# Single changes to a minibinder against a Bdellovibrionales TUDOR domain protein

The target is the hypervirulence associated protein TUDOR domain-containing protein from Bdellovibrionales.

Target sequence, possibly one domain of the protein: MKPFKVHDKVQWQWLGRAIVGTVEEVYLESVTRIIKGKSITRHGSPEKPAYLVKSEAGNEALKLHTELQPHKKSKSPFKIFSDE

Starting binder sequence: GISRRQQRLVRQIYNLLRRLQRRARGRSRALQEMIEDMINQVHDFEVEVDDVPNVTDQELQQYLQRILRRARAL

In silico complex, binder last:
Amino acid sequence: MKPFKVHDKVQWQWLGRAIVGTVEEVYLESVTRIIKGKSITRHGSPEKPAYLVKSEAGNEALKLHTELQPHKKSKSPFKIFSDE
Amino acid sequence: GISRRQQRLVRQIYNLLRRLQRRARGRSRALQEMIEDMINQVHDFEVEVDDVPNVTDQELQQYLQRILRRARAL
Repeated sequence: MKPFKVHDKVQWQWLGRAIVGTVEEVYLESVTRIIKGKSITRHGSPEKPAYLVKSEAGNEALKLHTELQPHKKSKSPFKIFSDE
Repeated sequence: GISRRQQRLVRQIYNLLRRLQRRARGRSRALQEMIEDMINQVHDFEVEVDDVPNVTDQELQQYLQRILRRARAL
């Protein structure tokens, strides 16, 4: 398993719809964050990291690695010139 | 957004889950994790609904009712 890195584009599903966002932080252990006034805990580990992600609309969420996929909108505008 | 009925239901579910969380202190880890997962699911509802504008009211209602039923069964 290869963890996502900060700035990676990712997507996740909610009610059958894809939400696109960016990894903001990576946690290899349990993490608790206050998000929209609520204390939210996810139990990350080296085998199944937790991530703070931010959707394109600016909403933050804590997700586990198994809830995320790479976002395959091919090349990010930033990476187009550096990768290719 | 969500409807006023759904807002009240979210509050009802959180109140129940926090009460269950207090009662689960010192009980099995599996029970504590189940309650934590349900709290996270209600939170996901509050966060994700703004990211998916094409979700129907029926889907939103069913999501919340599923959590409420699971919480009441504990």

All structures are computed, and every statement about binding rests on a predicted interface score rather than a measurement.

## 1. R18→K

The change R18→K, in helix 1 of the binder, is predicted to be harmless. The arginine only grazes target K38, and the lysine makes no lasting contact with the target, so there is probably little to lose. The starting sequence remains the working design.

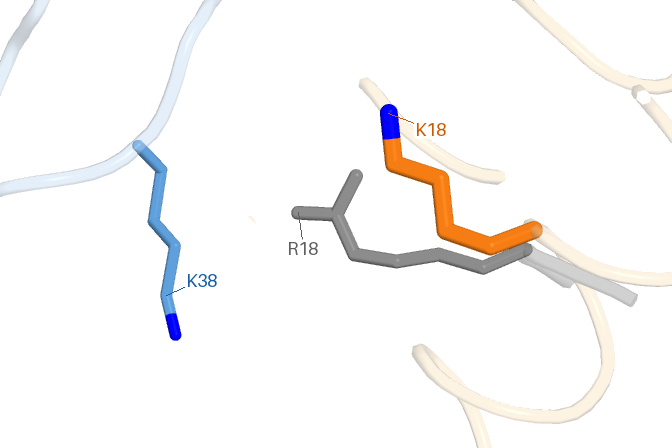
R18→K near target K38, with the old side chain in gray, the new one in orange and the target residue in blue. Throughout, dashed lines are the polar contacts of just the one model drawn; the description keeps to bonds found in a majority of the models.

## 2. E46→K

With E46→K in helix 2, the mutant is inferior to the working design by the score. The glutamate forms a salt bridge with target K38, whereas the lysine puts a second positive charge beside it. Turning an attraction into a repulsion is the likely cost, and E46 stays.

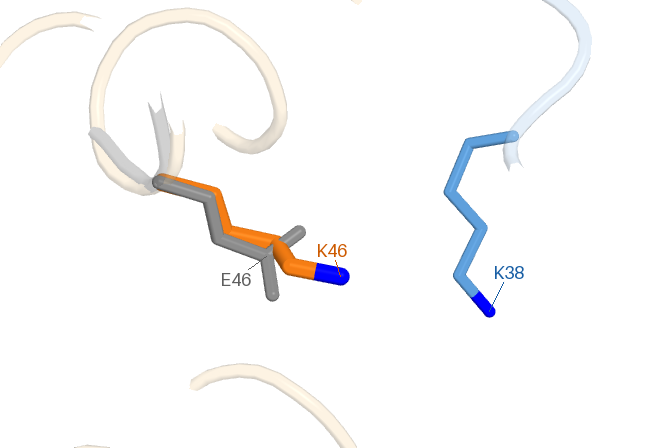
E46→K, shown with target K38.

## 3. F45→W

F45→W, also in helix 2, is predicted to be harmful and is dropped. Both rings rest against target W14, so the contacts do not explain the loss. The larger indole may simply fit this space less well than the phenyl ring.

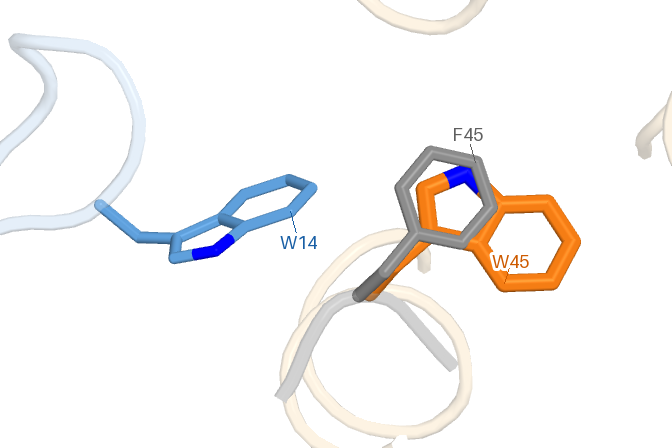
F45→W beside target W14.

## 4. N40→K

The helix 2 mutant N40→K is level with the working design by the score. The asparagine hydrogen-bonds to the backbone of target T41. The lysine instead lies along target R42 and forms a salt bridge with target E67, but comes close to the positive charges of target R42 and K63. These gains and losses plausibly cancel, and N40 is retained.

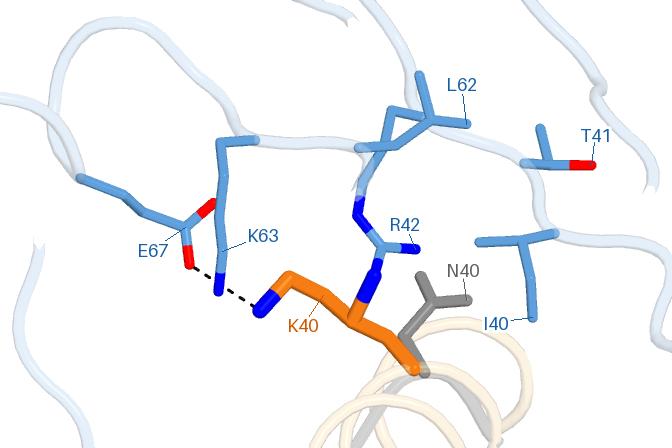
N40→K among target I40, T41, R42, L62, K63 and E67.

## 5. D51→W

D51→W, at the end of helix 2, gives a mutant that is inferior by the score. The aspartate touches target I19 and N59 and hydrogen-bonds to target S55 and N59. The tryptophan spreads further, reaching target W12, K54 and E60, but makes neither hydrogen bond, and binder Y63 loses contact with target W14. Broader coverage apparently fails to repay these losses, so D51 stays.

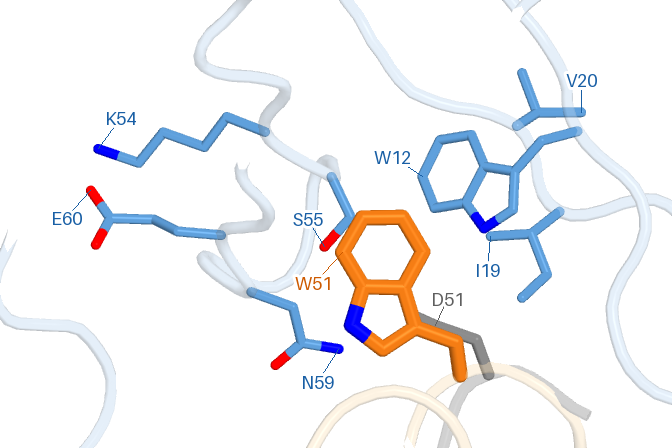
D51→W with target W12, I19, V20, K54, S55, N59 and E60.

## 6. Y14→R

In helix 1, Y14→R is predicted to be harmless. The tyrosine lies against target K38, and the arginine replaces that contact with a nearby like charge. The absence of a penalty suggests that this contact matters little in the present design, which is left as it is.

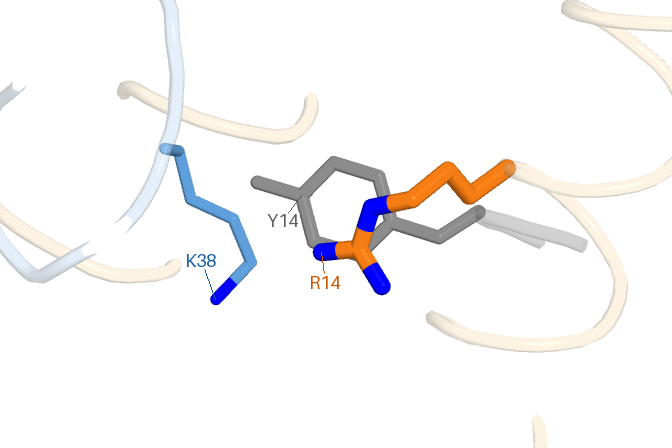
Y14→R next to target K38.

## 7. Y14→M

The score does not separate Y14→M from the working design, and the change is not adopted. The methionine gives up the tyrosine's contact with target K38 and finds no stable partner. Other contacts shift, perhaps in compensation: binder E46 settles against target K38, and binder V47 takes over from binder H43 at target I35 and adds a backbone hydrogen bond to target K36.

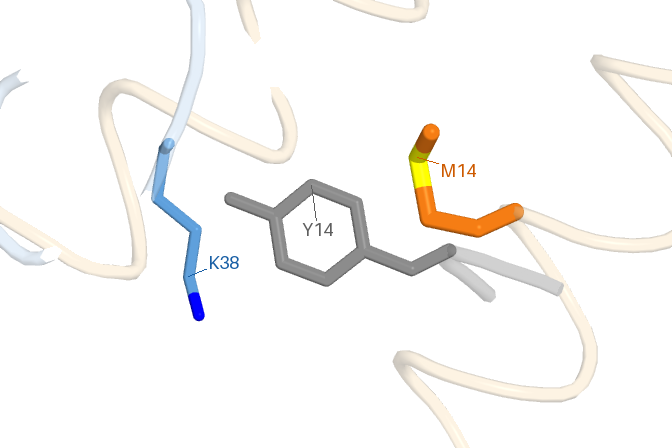
Y14→M, shown with target K38.

## 8. N54→D

N54→D, in the loop between helices 2 and 3, is neutral by the score. The backbone hydrogen bond to target R17 persists, while the side-chain hydrogen bond to that residue becomes a salt bridge. A charged pair need not outperform a neutral one, possibly because charges are costlier to strip of water. The working design keeps N54.

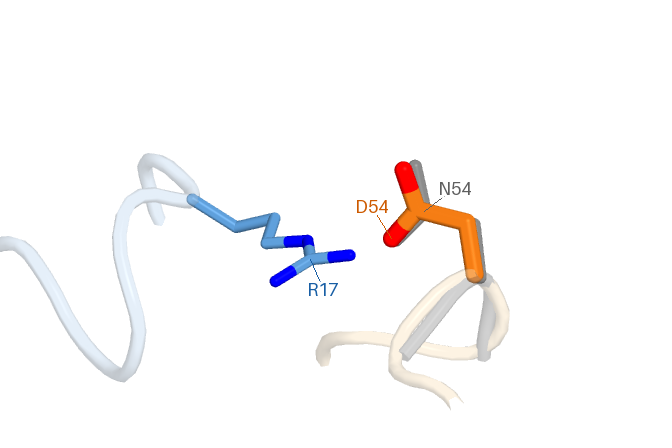
N54→D beside target R17.

## 9. Y14→L

The change Y14→L is predicted to be harmless, though it brings no gain and is not kept. Like methionine, leucine loses the contact with target K38, while binder E46 closes against that lysine and binder V47 engages target I35 and K36. At this stage the design appears able to manage without the ring.

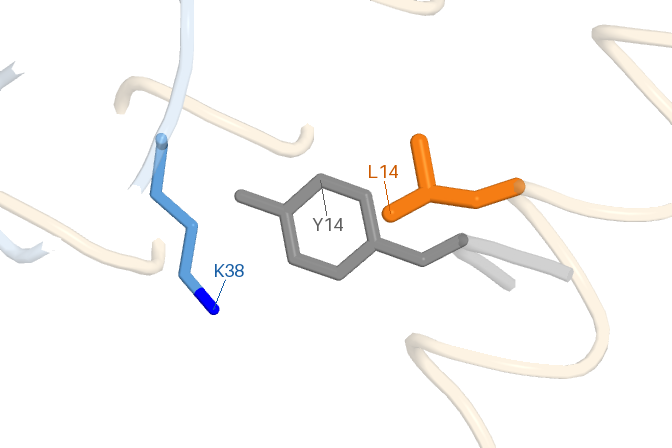
Y14→L near target K38.

## 10. E48→H

With E48→H in helix 2, the mutant is superior by the score and becomes the working design. The glutamate hydrogen-bonds to target W12, touches target W14 and I19, and forms a salt bridge with target K63. The histidine keeps all these partners, now meeting K63 through a hydrogen bond, and also lies against W12. Elsewhere, binder V47 gains contact with target K36, binder D50 loses its salt bridge to that lysine, and binder V49 leaves target W14. The likely advantage is a flat, polar ring that suits both the tryptophans and the lysine.

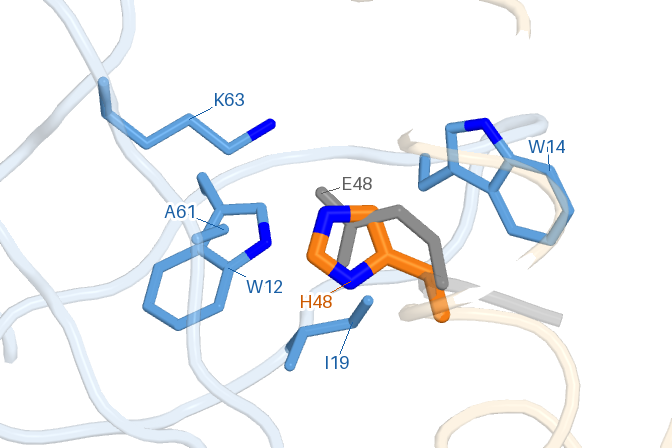
E48→H among target W12, W14, I19, A61 and K63.

## 11. E46→H

Made on the new working design, E46→H is predicted to be harmful. Here the glutamate has both a salt bridge to target K38 and a backbone hydrogen bond to target K36, while the histidine only brushes K36. Together with E46→K, this suggests that the position needs its negative charge, and E46 stays.

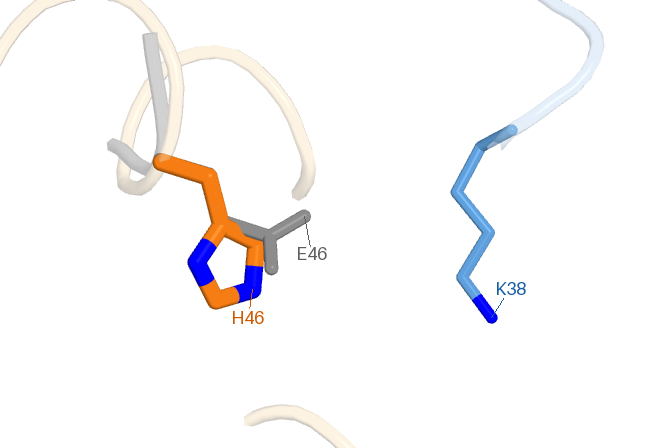
E46→H beside target K38.

## 12. Y14→H

Y14→H leaves the score about where it is and is not carried forward. The histidine ring rests against target K38 as the tyrosine does, which may be why it is tolerated. Binder H43 loses its contact with target K38 and its hydrogen bond to the backbone of target I35, at no evident cost.

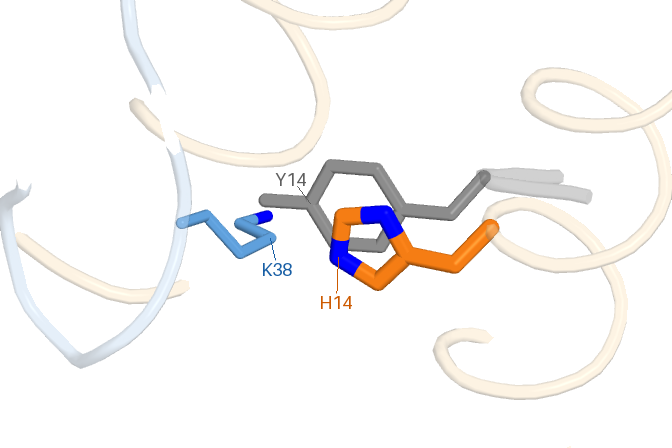
Y14→H, shown with target K38.

## 13. E59→N

The helix 3 mutant E59→N is inferior by the score and is set aside. The glutamate forms a salt bridge with target R17, but the shorter, uncharged asparagine holds no consistent contact. Loss of the charge pair is the probable cause, and a new contact between binder E33 and target H43 does not make up for it.

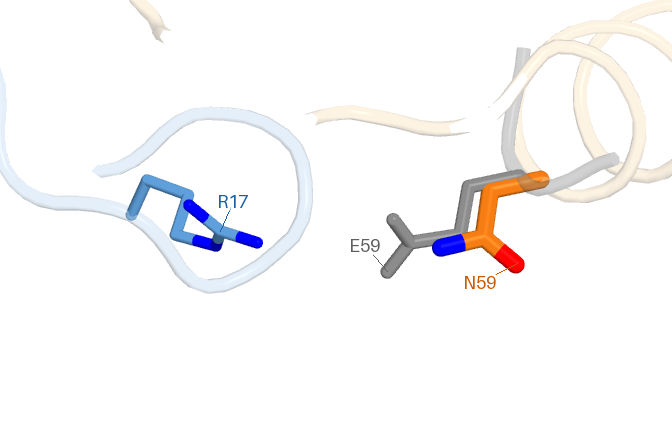
E59→N near target R17.

## 14. D51→H

D51→H is predicted to be harmless. The histidine gives up the aspartate's contacts with target I19 and S55, but touches target A57 and still hydrogen-bonds to target N59. Tryptophan does not keep that bond, so a modest size and a polar link to N59 may be what this position requires. The working design retains D51.

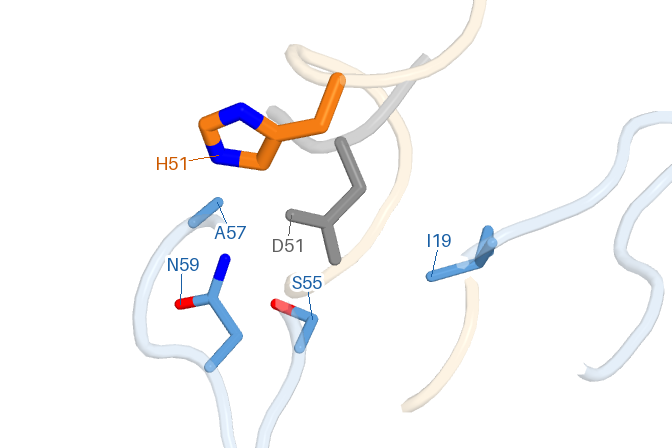
D51→H with target I19, S55, A57 and N59.

## 15. V55→A

The loop change V55→A is predicted to be helpful, and it joins E48→H in the working design. The valine sits against target L15 and R17, whereas the alanine hardly reaches either. Binder E36 also stops packing against target H43, as does binder V47 against target K36, so the contacts do not account for the gain. One possibility is that a smaller side chain lets the loop settle with less strain.

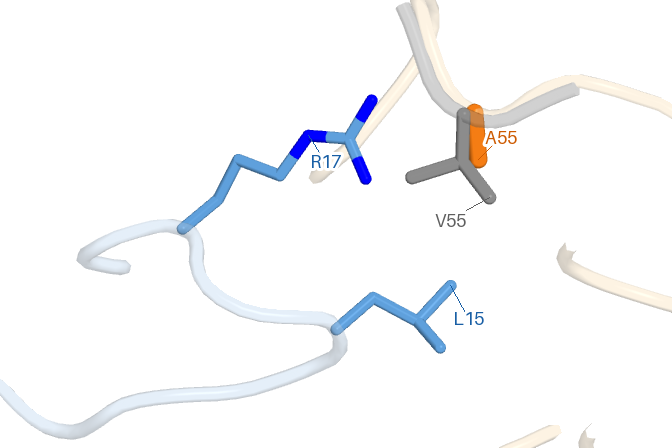
V55→A beside target L15 and R17.

## 16. Y63→M

By the score, Y63→M in helix 3 is on a par with the updated working design, and it is not adopted. The tyrosine lies against target W14 and L15 and hydrogen-bonds to W14. The methionine keeps the nonpolar contacts without the hydrogen bond, which suggests that covering this hydrophobic patch is the position's main job.

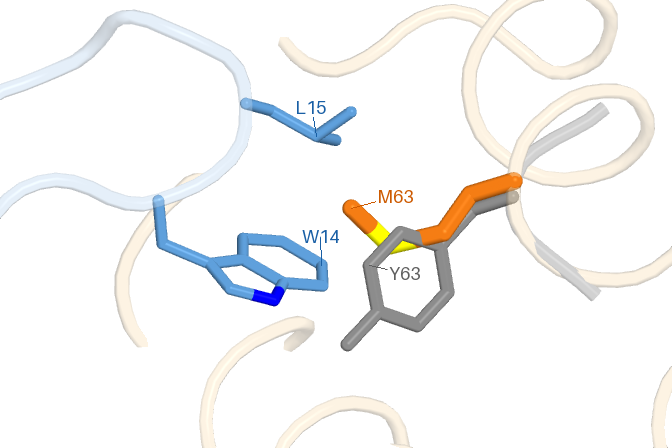
Y63→M with target W14 and L15.

## 17. H43→K

H43→K, in binder helix 2, is predicted to be very harmful and is discarded. The histidine nestles among target I35, K38 and I40 and hydrogen-bonds to the backbone of I35. The lysine retains only I40 and bonds to the backbone of target S39 instead. Binder Y14 also leaves target K38, and binder N40 and E46 lose their hydrogen bonds to target T41 and K36, respectively. A flexible, charged chain seems a poor substitute for a compact ring in this recess.

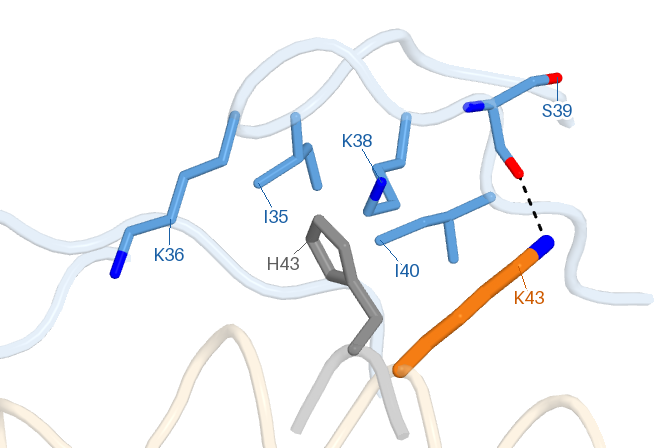
Binder H43→K among target I35, K36, K38, S39 and I40.

## 18. Y14→L

Y14→L, now made alongside H48 and A55, is inferior by the score, so Y14 stays. As in mutant 9, the leucine loses target K38 and binder H43 no longer rests on target I35. This time binder H43 also loses its hydrogen bond to the I35 backbone, although Y14→H sheds that bond harmlessly. The contacts therefore do not fully explain the difference, but a change tolerated in one sequence can evidently be costly in a close relative.

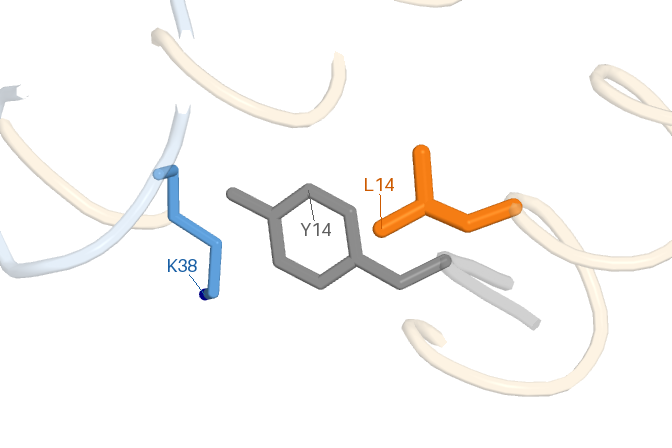
Y14→L, shown with target K38.

## 19. E59→R

The mutant E59→R is far inferior by the score and is rejected. The salt bridge to target R17 disappears, and the arginine turns to target L15, touching it and hydrogen-bonding to its backbone. Binder Y63 also loses its hold on target W14. Removing the charge with E59→N is already unfavorable, and reversing it near R17 probably adds to the damage.

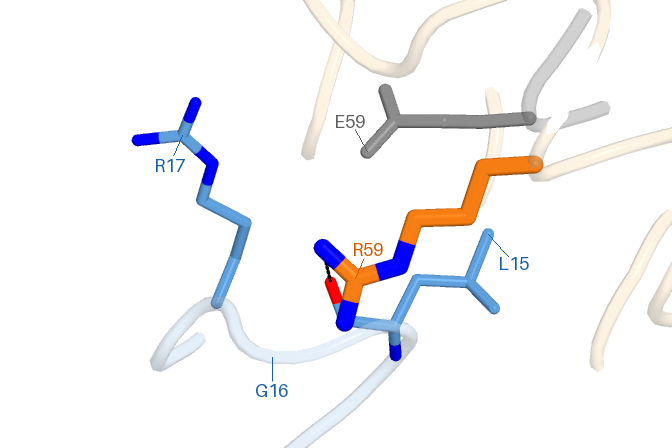
E59→R with target L15, G16 and R17.

## The final design and what the target favors

The best design overall carries E48→H and V55→A. It is far superior to the starting binder by the score, and its interface is predicted with confidence.

Final binder sequence: GISRRQQRLVRQIYNLLRRLQRRARGRSRALQEMIEDMINQVHDFEVHVDDVPNATDQELQQYLQRILRRARAL

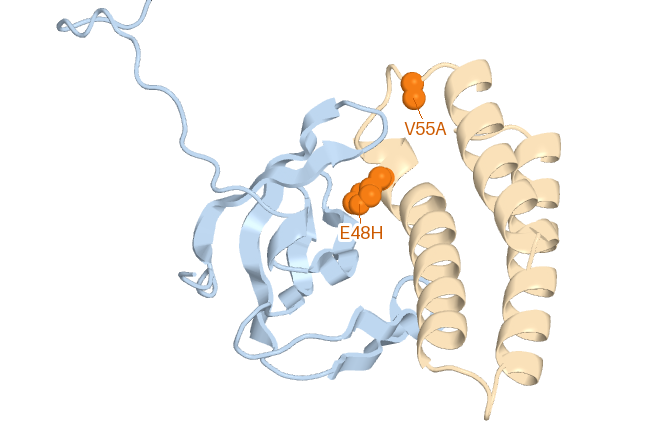
The whole final complex, with the target in pale blue, the binder in pale orange and the side chains from E48→H and V55→A as orange spheres.

The predictions favor a binder that covers the nonpolar surface of target W12, W14, L15 and I19, here with binder F45, H48, V52, L60 and Y63. Position 48 does better with histidine, a ring that can hydrogen-bond, than with glutamate. Position 45 prefers phenylalanine to tryptophan, and position 63 accepts tyrosine or methionine. In the adjoining loop, alanine is favored over valine at position 55 despite making less contact.

The predictions also favor acidic side chains at binder positions 46 and 59, opposite target K38 and R17, and histidine at binder position 43, against target I35, K38 and I40. Binder position 51 suits a modest polar residue that can hydrogen-bond to target N59. Binder positions 18, 40 and 54 each tolerate the one substitute tried, while Y14 is best kept because its tolerance depends on the surrounding sequence.

The changes to avoid most are lysine at binder position 43 and arginine at 59, followed by other losses of the acids at 46 and 59 and by tryptophan at 45 or 51.